The surface covered by this nanobody ran from a helix, across a short loop, onto neighbouring strands, with exposed leucines, isoleucines and a valine bordered by basic side chains. It belonged to a HicA family addiction module toxin from the Parcubacteria group.

The target sequence, possibly a single domain of the protein: MKPAEMLRVLLKAGFVIIRTRGSHILLRHPVTKRATTVLMHSGDLYRRTIANTLKQAGLPVKEFLRLLKH

The starting nanobody: QVQLVESGGGLVQAGGSLRLSCAASGFDFEIEQSGWYRQAPGKEREFVAAINEVGGTAYYADSVKGRFTISRDNAKNTVYLQMNSLKPEDTAVYYCAVDGFERGGGPRFLTYWGQGTQVTVSS

The predicted pose of the binder on its target:
Amino acid sequence: MKPAEMLRVLLKAGFVIIRTRGSHILLRHPVTKRATTVLMHSGDLYRRTIANTLKQAGLPVKEFLRLLKH
Amino acid sequence: QVQLVESGGGLVQAGGSLRLSCAASGFDFEIEQSGWYRQAPGKEREFVAAINEVGGTAYYADSVKGRFTISRDNAKNTVYLQMNSLKPEDTAVYYCAVDGFERGGGPRFLTYWGQGTQVTVSS
């Protein structure tokens, strides 16, 4: 999966971009106050990077898969 | 090639209201989020509000929550900031920004900024 796909899932989950620093995009959820970062690059995300992003976001894998299909 | 044009700034007395507009043009750019930032003299630019374009979720800085409302008119490709109950502390140059992907430029995520509009709140 590409970083852009992860970014779109986080936006669908209600995250908002609050800052960009180079290729690093910081997102925060206005209700849960959780924050996570997406690094924008041209390659695919490693499975571990996907897992860490979801953990930081508090986004369950089941919900992630649901938003990805949409 | 994206151009952002802010309008609606000016001088207003404390307790008053203003509505800022930011019209975007140059559609080789896929906007994911639109937002407002502000910079007072001698201070760093600070986040005010943003609305993501995917789900329409809005987020506000604590200092403006309950007083400011961000909204978007997709037909006009314009984002608004309704500012109510204005305080002298809100005096700043207000910048709109869009975040997204440039078409034909590869998968680069970019931020474009407007030139800014002055808001001055007198007591």
């Amino acid at each position: 999966m590409k970083p852009a796909e992860m970014l779109r899932v986080l936006l669908k989950a209600g995250f908002v971009i609050i800052r960009t620093r180079g290729s690093h995009i910081l997102l925060r959820h206005p209700v849960t106050k959780r924050a996570t970062t997406v690094l924008m690059h041209s390659g695919d995300l490693y499975r571990r990077t996907i897992a860490n992003t979801l953990k930081q976001a508090g986004l369950p894998v089941k919900e992630f898969l649901r938003l990805l299909k949409h | 090639q994206v151009q952002l044009v802010e309008s609606g700034g000016g001088l207003v007395q404390a307790g008053g209201s203003l509505r800022l507009s930011c019209a975007a043009s140059g559609f080789d750019f896929e906007i994911e989020q639109s937002g407002w930032y502000r910079q007072a003299p001698g201070k760093e630019r600070e986040f005010v509000a943003a609305i993501n374009e995917v789900g329409g979720t809005a987020y506000y800085a604590d200092s403006v929550k309950g007083r400011f409302t961000i909204s978007r008119d997709n037909a006009k490709n314009t984002v608004y900031l309704q500012m109510n109950s204005l305080k002298p502390e809100d005096t700043a140059v207000y910048y709109c920004a869009v975040d997204g992907f440039e078409r034909g430029g590869g998968p680069r995520f970019l931020t474009y900024w407007g030139q800014g509009t002055q808001v001055t709140v007198s007591s």

All structures and outcomes here were computed, and none was measured. Numbering runs sequentially along each chain, not by an antibody scheme. Each mutant was made from, and compared with, the best design so far, called the reference. Replacements were always in the binder, and target residues are identified as such.

The first mutant combined E32Y, T57S and T111E. In CDR1, E32 formed a salt bridge with target R8 and touched target L11. T57 in CDR2 lay against target G14, V16 and P30, and T111 in CDR3 grazed target T20. Under this mutant, interaction was predicted to be strongly disfavoured. No reliable binding geometry emerged, and no single replacement could be blamed.

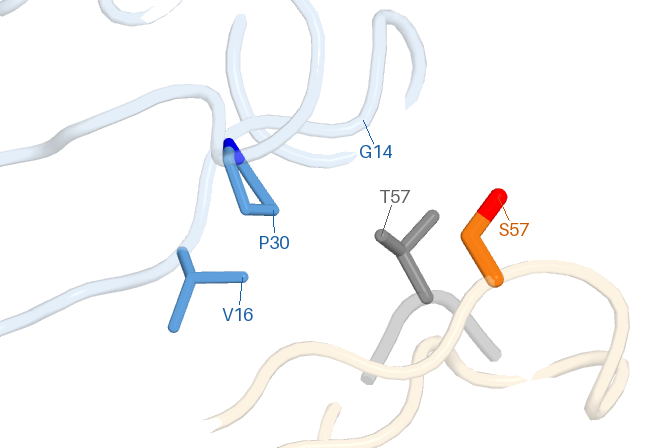
T57S beside target G14, V16 and P30, with the old side chain gray, the new one orange and target residues blue. Throughout, dashed lines are the polar contacts of just the one model drawn; a bond that most other predictions lack is treated as absent in the text.

F109L changed a CDR3 ring that nestled among target L7, I17, I25 and M40. It made for an essentially unchanged binder in the prediction, and was not kept. Leucine retained target L7 and I25, suggesting that a smaller hydrophobic group could cover enough of this patch.

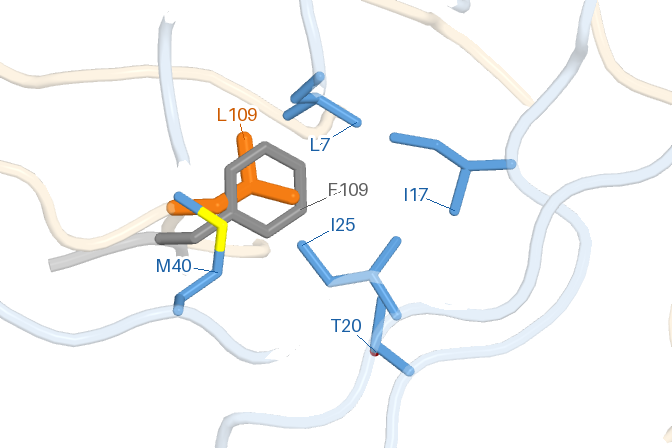
F109L among target L7, I17, T20, I25 and M40.

F109L was next combined with G55L and T111Y, at positions that brushed target L11 and T20 respectively. With these replacements, predicted binding went down, and the nanobody could not be placed with confidence. Since F109L alone was tolerated, the cost probably came from the other replacements or from the combination.

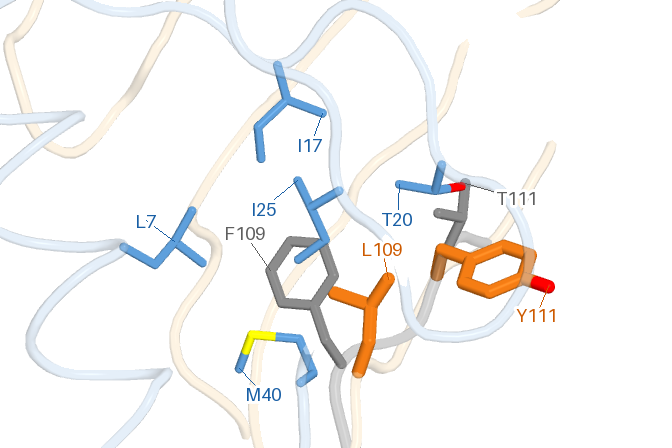
F109L and T111Y, laid onto the reference pose, with target L7, I17, T20, I25 and M40.

Q33N, Y59R and D99T came together. Q33 in CDR1 touched target V16 and I17 and hydrogen-bonded to the latter's backbone. Y59 in CDR2 covered target V16, I18, R28 and P30, while D99 in CDR3 only skimmed target I17 and T20. Modelled interaction was strongly disfavoured. Without a dependable structure, contacts offered no explanation.

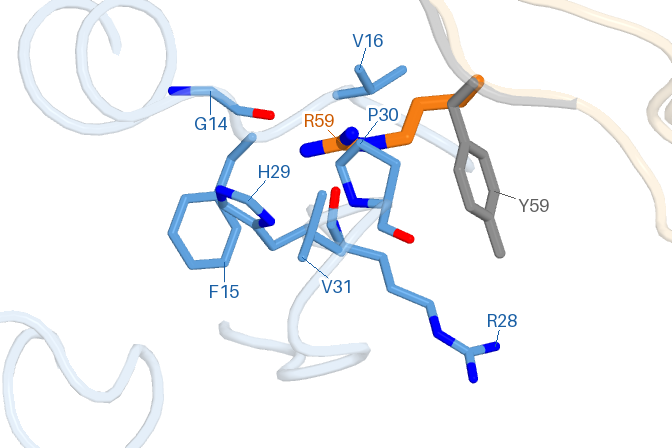
Y59R, laid onto the reference pose, near target V16, R28, P30 and their neighbours.

Another mutant carried E30Q, N52T and T111I. E30 in CDR1 made a salt bridge with target R8, and T111 lay at the fringe. N52 in CDR2 touched target L11 and hydrogen-bonded to the backbone of target L11 and F15. The set made for a worse predicted binder. Its placement was uncertain, and the individual effects could not be separated.

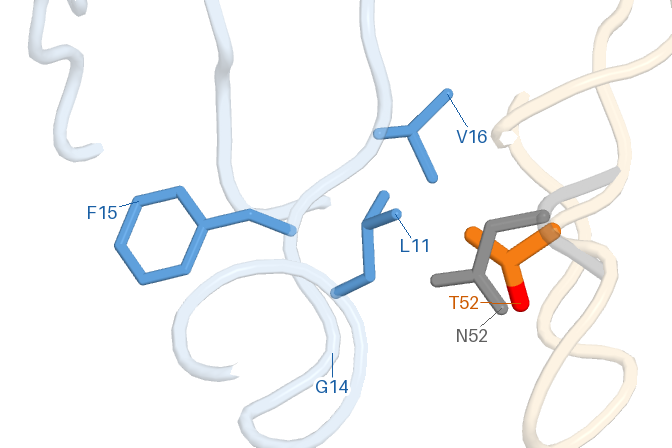
N52T, laid onto the reference pose, with target L11, G14, F15 and V16.

N52G alone removed the side chain that made those backbone hydrogen bonds. Predicted binding went down, again without a trustworthy pose. Asparagine's amide probably suited the exposed backbone where the target helix ended, a role that glycine could not fill and threonine might not reach.

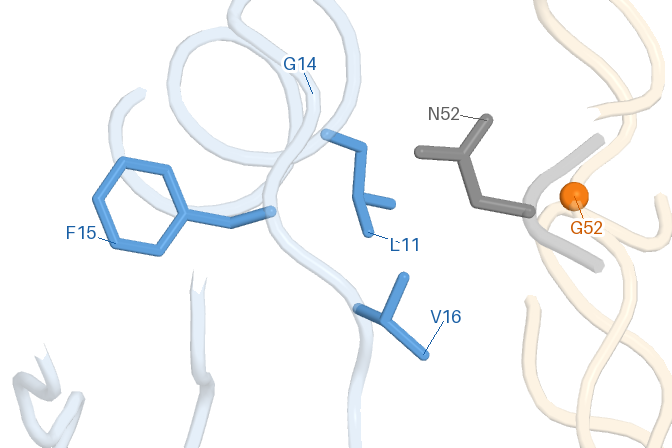
N52G beside target L11, G14, F15 and V16.

Q33M exchanged the amide bonded to the backbone of target I17 for a nonpolar side chain of similar length. Under this mutant, computed interaction was strongly disfavoured. No convincing complex formed in the model. A likely reason was that this strand, despite its greasy side chains, needed a polar partner for its backbone.

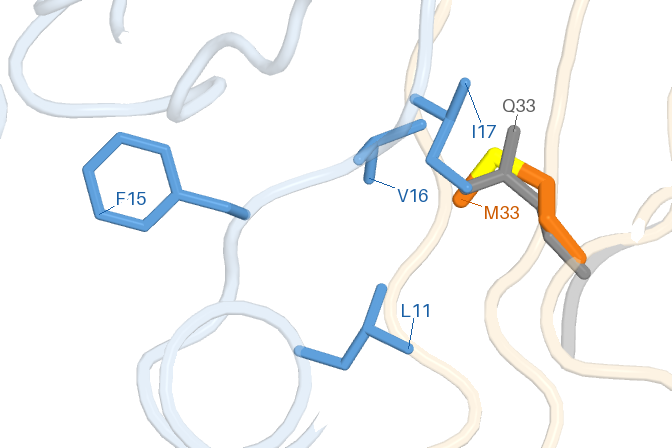
Q33M, laid onto the reference pose, with target L11, F15, V16 and I17.

D99F replaced the aspartate that skimmed target I17 and T20. It made for a better predicted binder and became the reference. The ring rested against both residues. In the framework, binder Y37 gained a hydrogen bond to the backbone of target I17 and contact with target I18, and binder E44 formed a salt bridge with target R21. Binder T57 lost target P30. Exchanging a charge for a ring beside an isoleucine plausibly let the nanobody sit more closely.

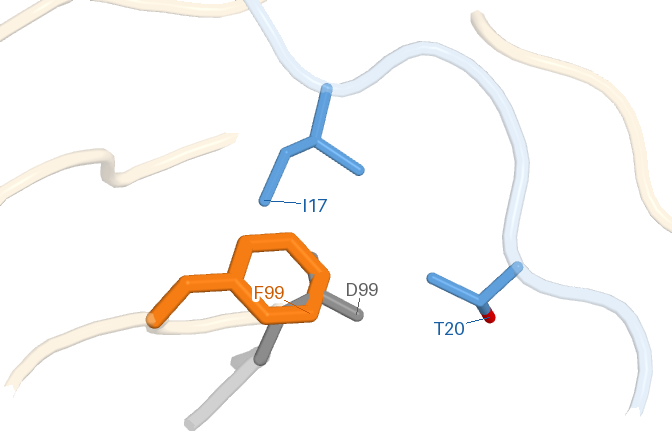
D99F beside target I17 and T20.

G55V added a side chain to a CDR2 position that now had no persistent target contact. Predicted binding went up greatly, and G55V joined D99F in the reference. Valine lay against target G14, and binder V54 regained target L11. Binder E32 loosened from target L11, and binder G105 lost a backbone hydrogen bond to target R8. A glycine leaves the target backbone accessible, and the compact valine probably covered it well. Leucine here had come only with other replacements, in an earlier background, so the two could not be compared fairly.

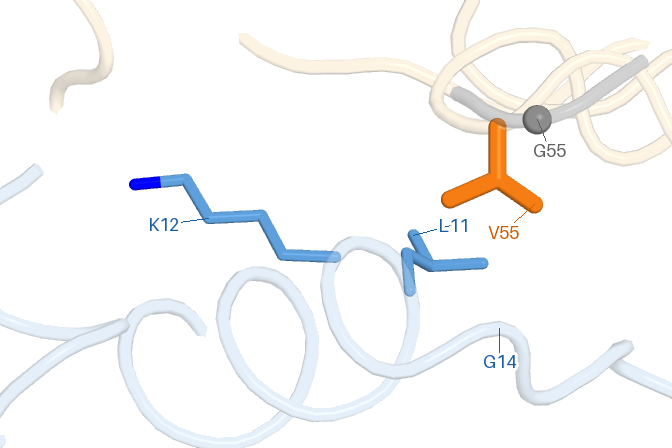
G55V near target L11, K12 and G14.

P107S altered a CDR3 proline that by now just grazed target A4. Modelled interaction was essentially unaffected, and the reference stood. Serine made the same glancing contact, suggesting that the proline ring mattered little.

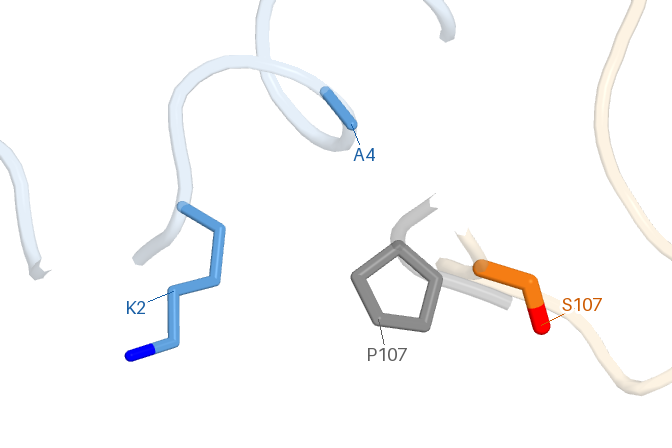
P107S near target K2 and A4.

G106P replaced the adjacent glycine, which had no lasting contact with the target. This made for a roughly unchanged predicted binder and was not adopted. Proline also stayed clear of the target, although binder P107 now reached target E5. The loop apparently tolerated a stiffer residue.

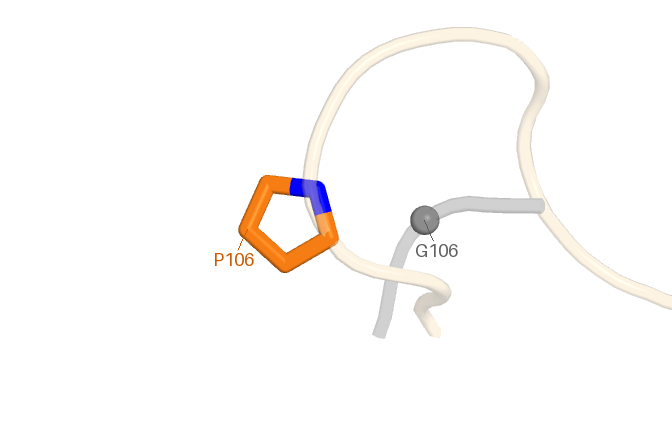
G106P, with no target residue close enough to be drawn.

Q33Y, V54Y and R108Y introduced three tyrosines. Q33 held target V16 and I17, V54 touched target L11 and K12, and R108 had no regular partner. Predicted binding went down sharply. Y33 and Y54 preserved the old contacts, including the backbone hydrogen bond, and Y108 brushed target A4. However, binder Y37, F47 and Y59 lost target I18, V16 and R28 respectively. Added bulk may have eased the nanobody away from the strands, though no one tyrosine could be singled out.

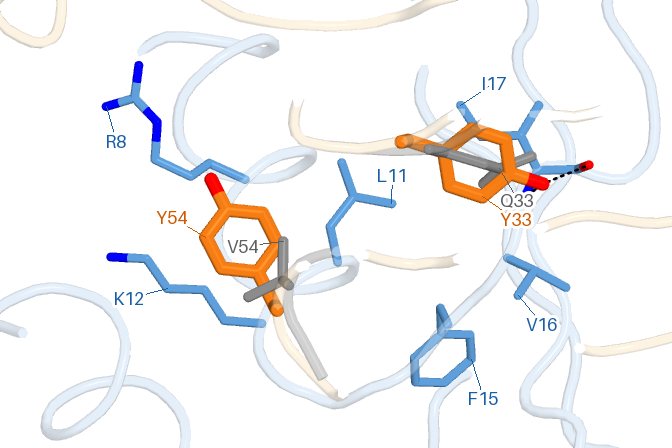
Q33Y and V54Y with target R8, L11, K12, F15, V16 and I17.

F109N put a small amide in place of the ring among target L7, I17, I25 and M40. Under this mutant, interaction was predicted to be strongly disfavoured. Asparagine kept only target L7 and M40. Leucine had also shed contacts, without evident cost, so the likelier problem was polarity within a hydrophobic patch.

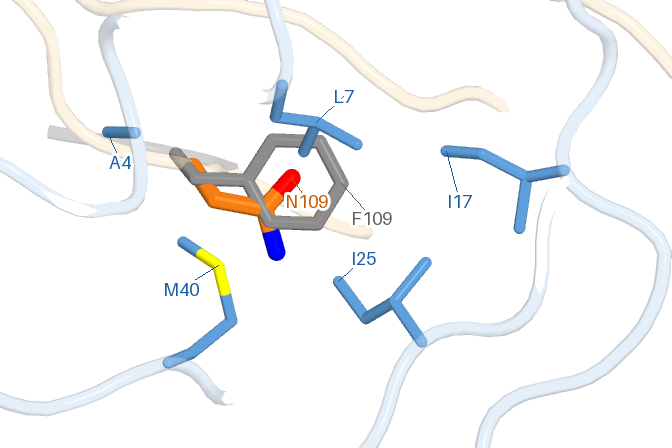
F109N among target A4, L7, I17, I25 and M40.

P107Y enlarged the residue that grazed target A4. It made for about the same binder in the model and was not retained. Tyrosine lay against target E5 and R8, but contact with these flexible, charged side chains seemed to add little.

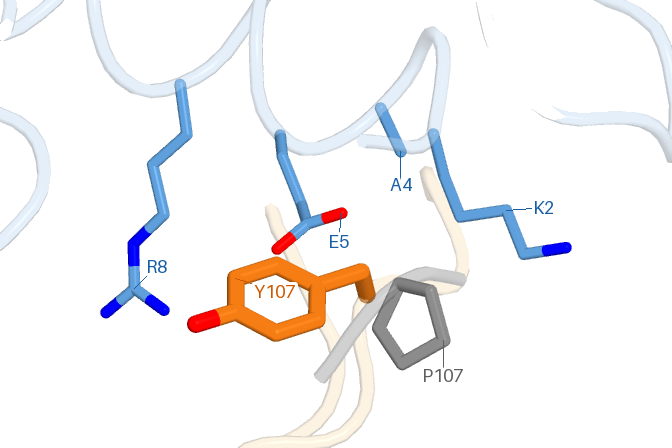
P107Y near target K2, A4, E5 and R8.

Y59R, now alone, replaced the ring spanning target V16, I18, R28 and P30. Predicted binding went down steeply. Arginine kept target V16 and P30 but lost the others, and new salt bridges from binder E44 to target R19 and binder D62 to target K33 did not compensate. The flat ring probably fitted the strands better, and a positive charge near target R28 may have added to the cost.

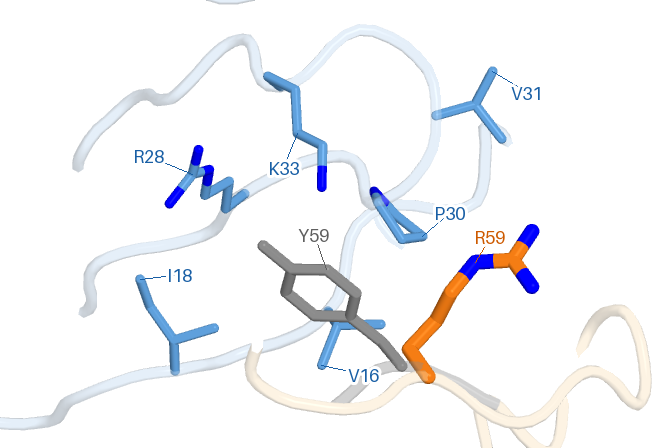
Y59R with target V16, I18, R28, P30, V31 and K33.

E32Y, G106P and P107S were made together. By this stage E32 only brushed target R8 and L11, G106 had no stable partner, and P107 grazed target A4. Predicted interaction was favoured, and all three entered the reference. Y32 lay along target R8, L11 and K12, while P106 remained free and S107 skimmed target A4 and R8. Binder N52 gained target G14, and binder V54 lost target L11. Tyrosine covering the helix was a plausible explanation, since the other replacements were individually neutral, but E32Y was never tested alone.

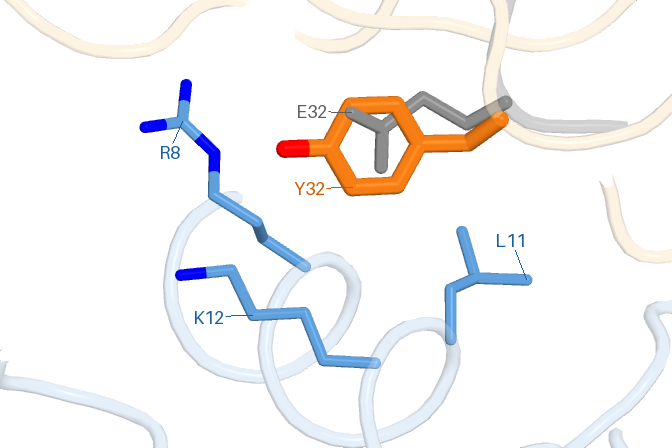
E32Y beside target R8, L11 and K12.

S107D placed an acid where serine skimmed target A4 and R8. It made for a practically unchanged predicted binder, so serine stayed. Both D107 and binder E30 formed salt bridges with target R8, but the aspartate also pressed against target E5. Attraction and repulsion may have cancelled.

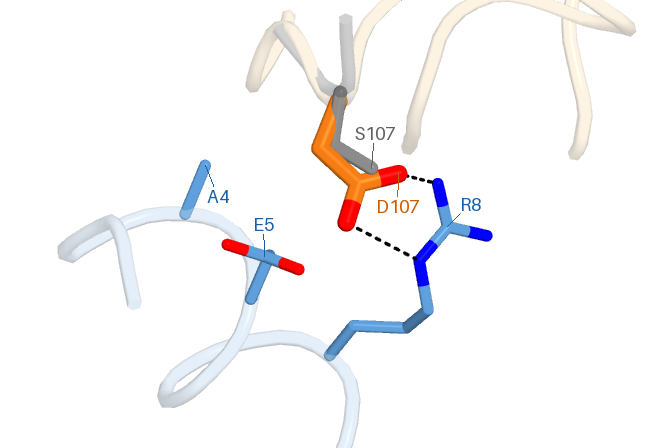
S107D near target A4, E5 and R8.

Y32G removed the ring lying along target R8, L11 and K12. Predicted binding stayed about level, and tyrosine was retained. Glycine scarcely reached target L11, but binder N52 and V54 picked up that residue while binder N52 and V55 lost target G14, and binder E30 paired with target R8. This rearrangement may have compensated, which cautioned against crediting the earlier gain to the ring alone.

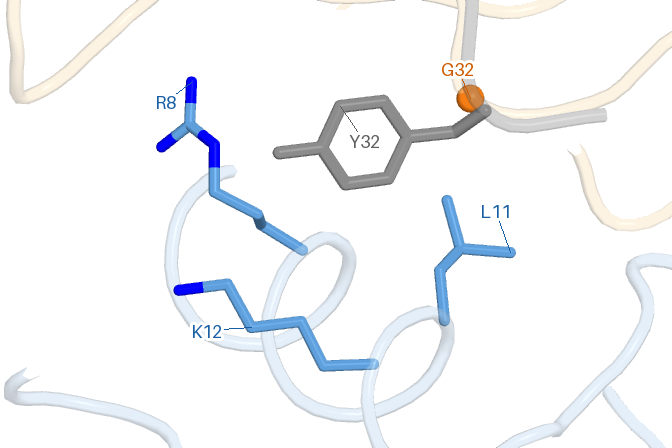
Y32G beside target R8, L11 and K12.

S107M substituted a long nonpolar side chain for the serine near target A4 and R8. Computed interaction was largely unaffected, and the reference stood. Methionine touched target E5 and R8, apparently to as little effect as other residues at this peripheral position.

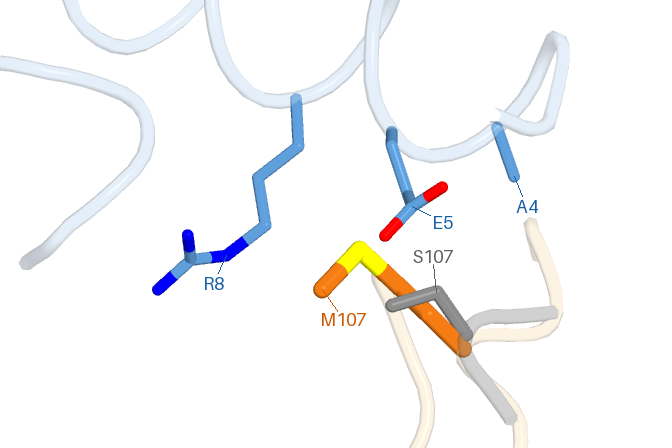
S107M near target A4, E5 and R8.

The best design overall carried E32Y, G55V, D99F, G106P and P107S. It was predicted to bind far better than the start, with a confidently modelled interface.

Its sequence: QVQLVESGGGLVQAGGSLRLSCAASGFDFEIYQSGWYRQAPGKEREFVAAINEVVGTAYYADSVKGRFTISRDNAKNTVYLQMNSLKPEDTAVYYCAVFGFERGGPSRFLTYWGQGTQVTVSS

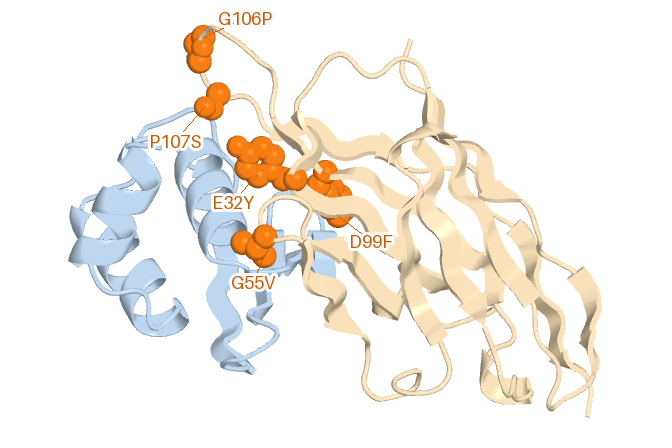
The final complex, with the target pale blue, the binder pale orange and side chains that differ from the start as orange spheres.

Against this target, the predictions favoured hydrophobic cover combined with hydrogen bonds to exposed backbone. The cover came from binder F99 on target I17, a compact valine at binder position 55 over target G14, binder Y59 across the strands, and phenylalanine or leucine at binder position 109. Binder F47 and F101 also made contact but were never varied. The backbone bonds came from binder Q33 and N52, both best left as they were, together with framework Y37.

Binder positions 106 and 107 were permissive, and position 32 accepted tyrosine or glycine in the final background. The predictions argued against a polar residue at 109, arginine at 59, aspartate rather than a ring at 99, loss of the amides at 33 and 52, and adding several bulky residues at once. Extra salt bridges at the rim did not make up for lost hydrophobic contact.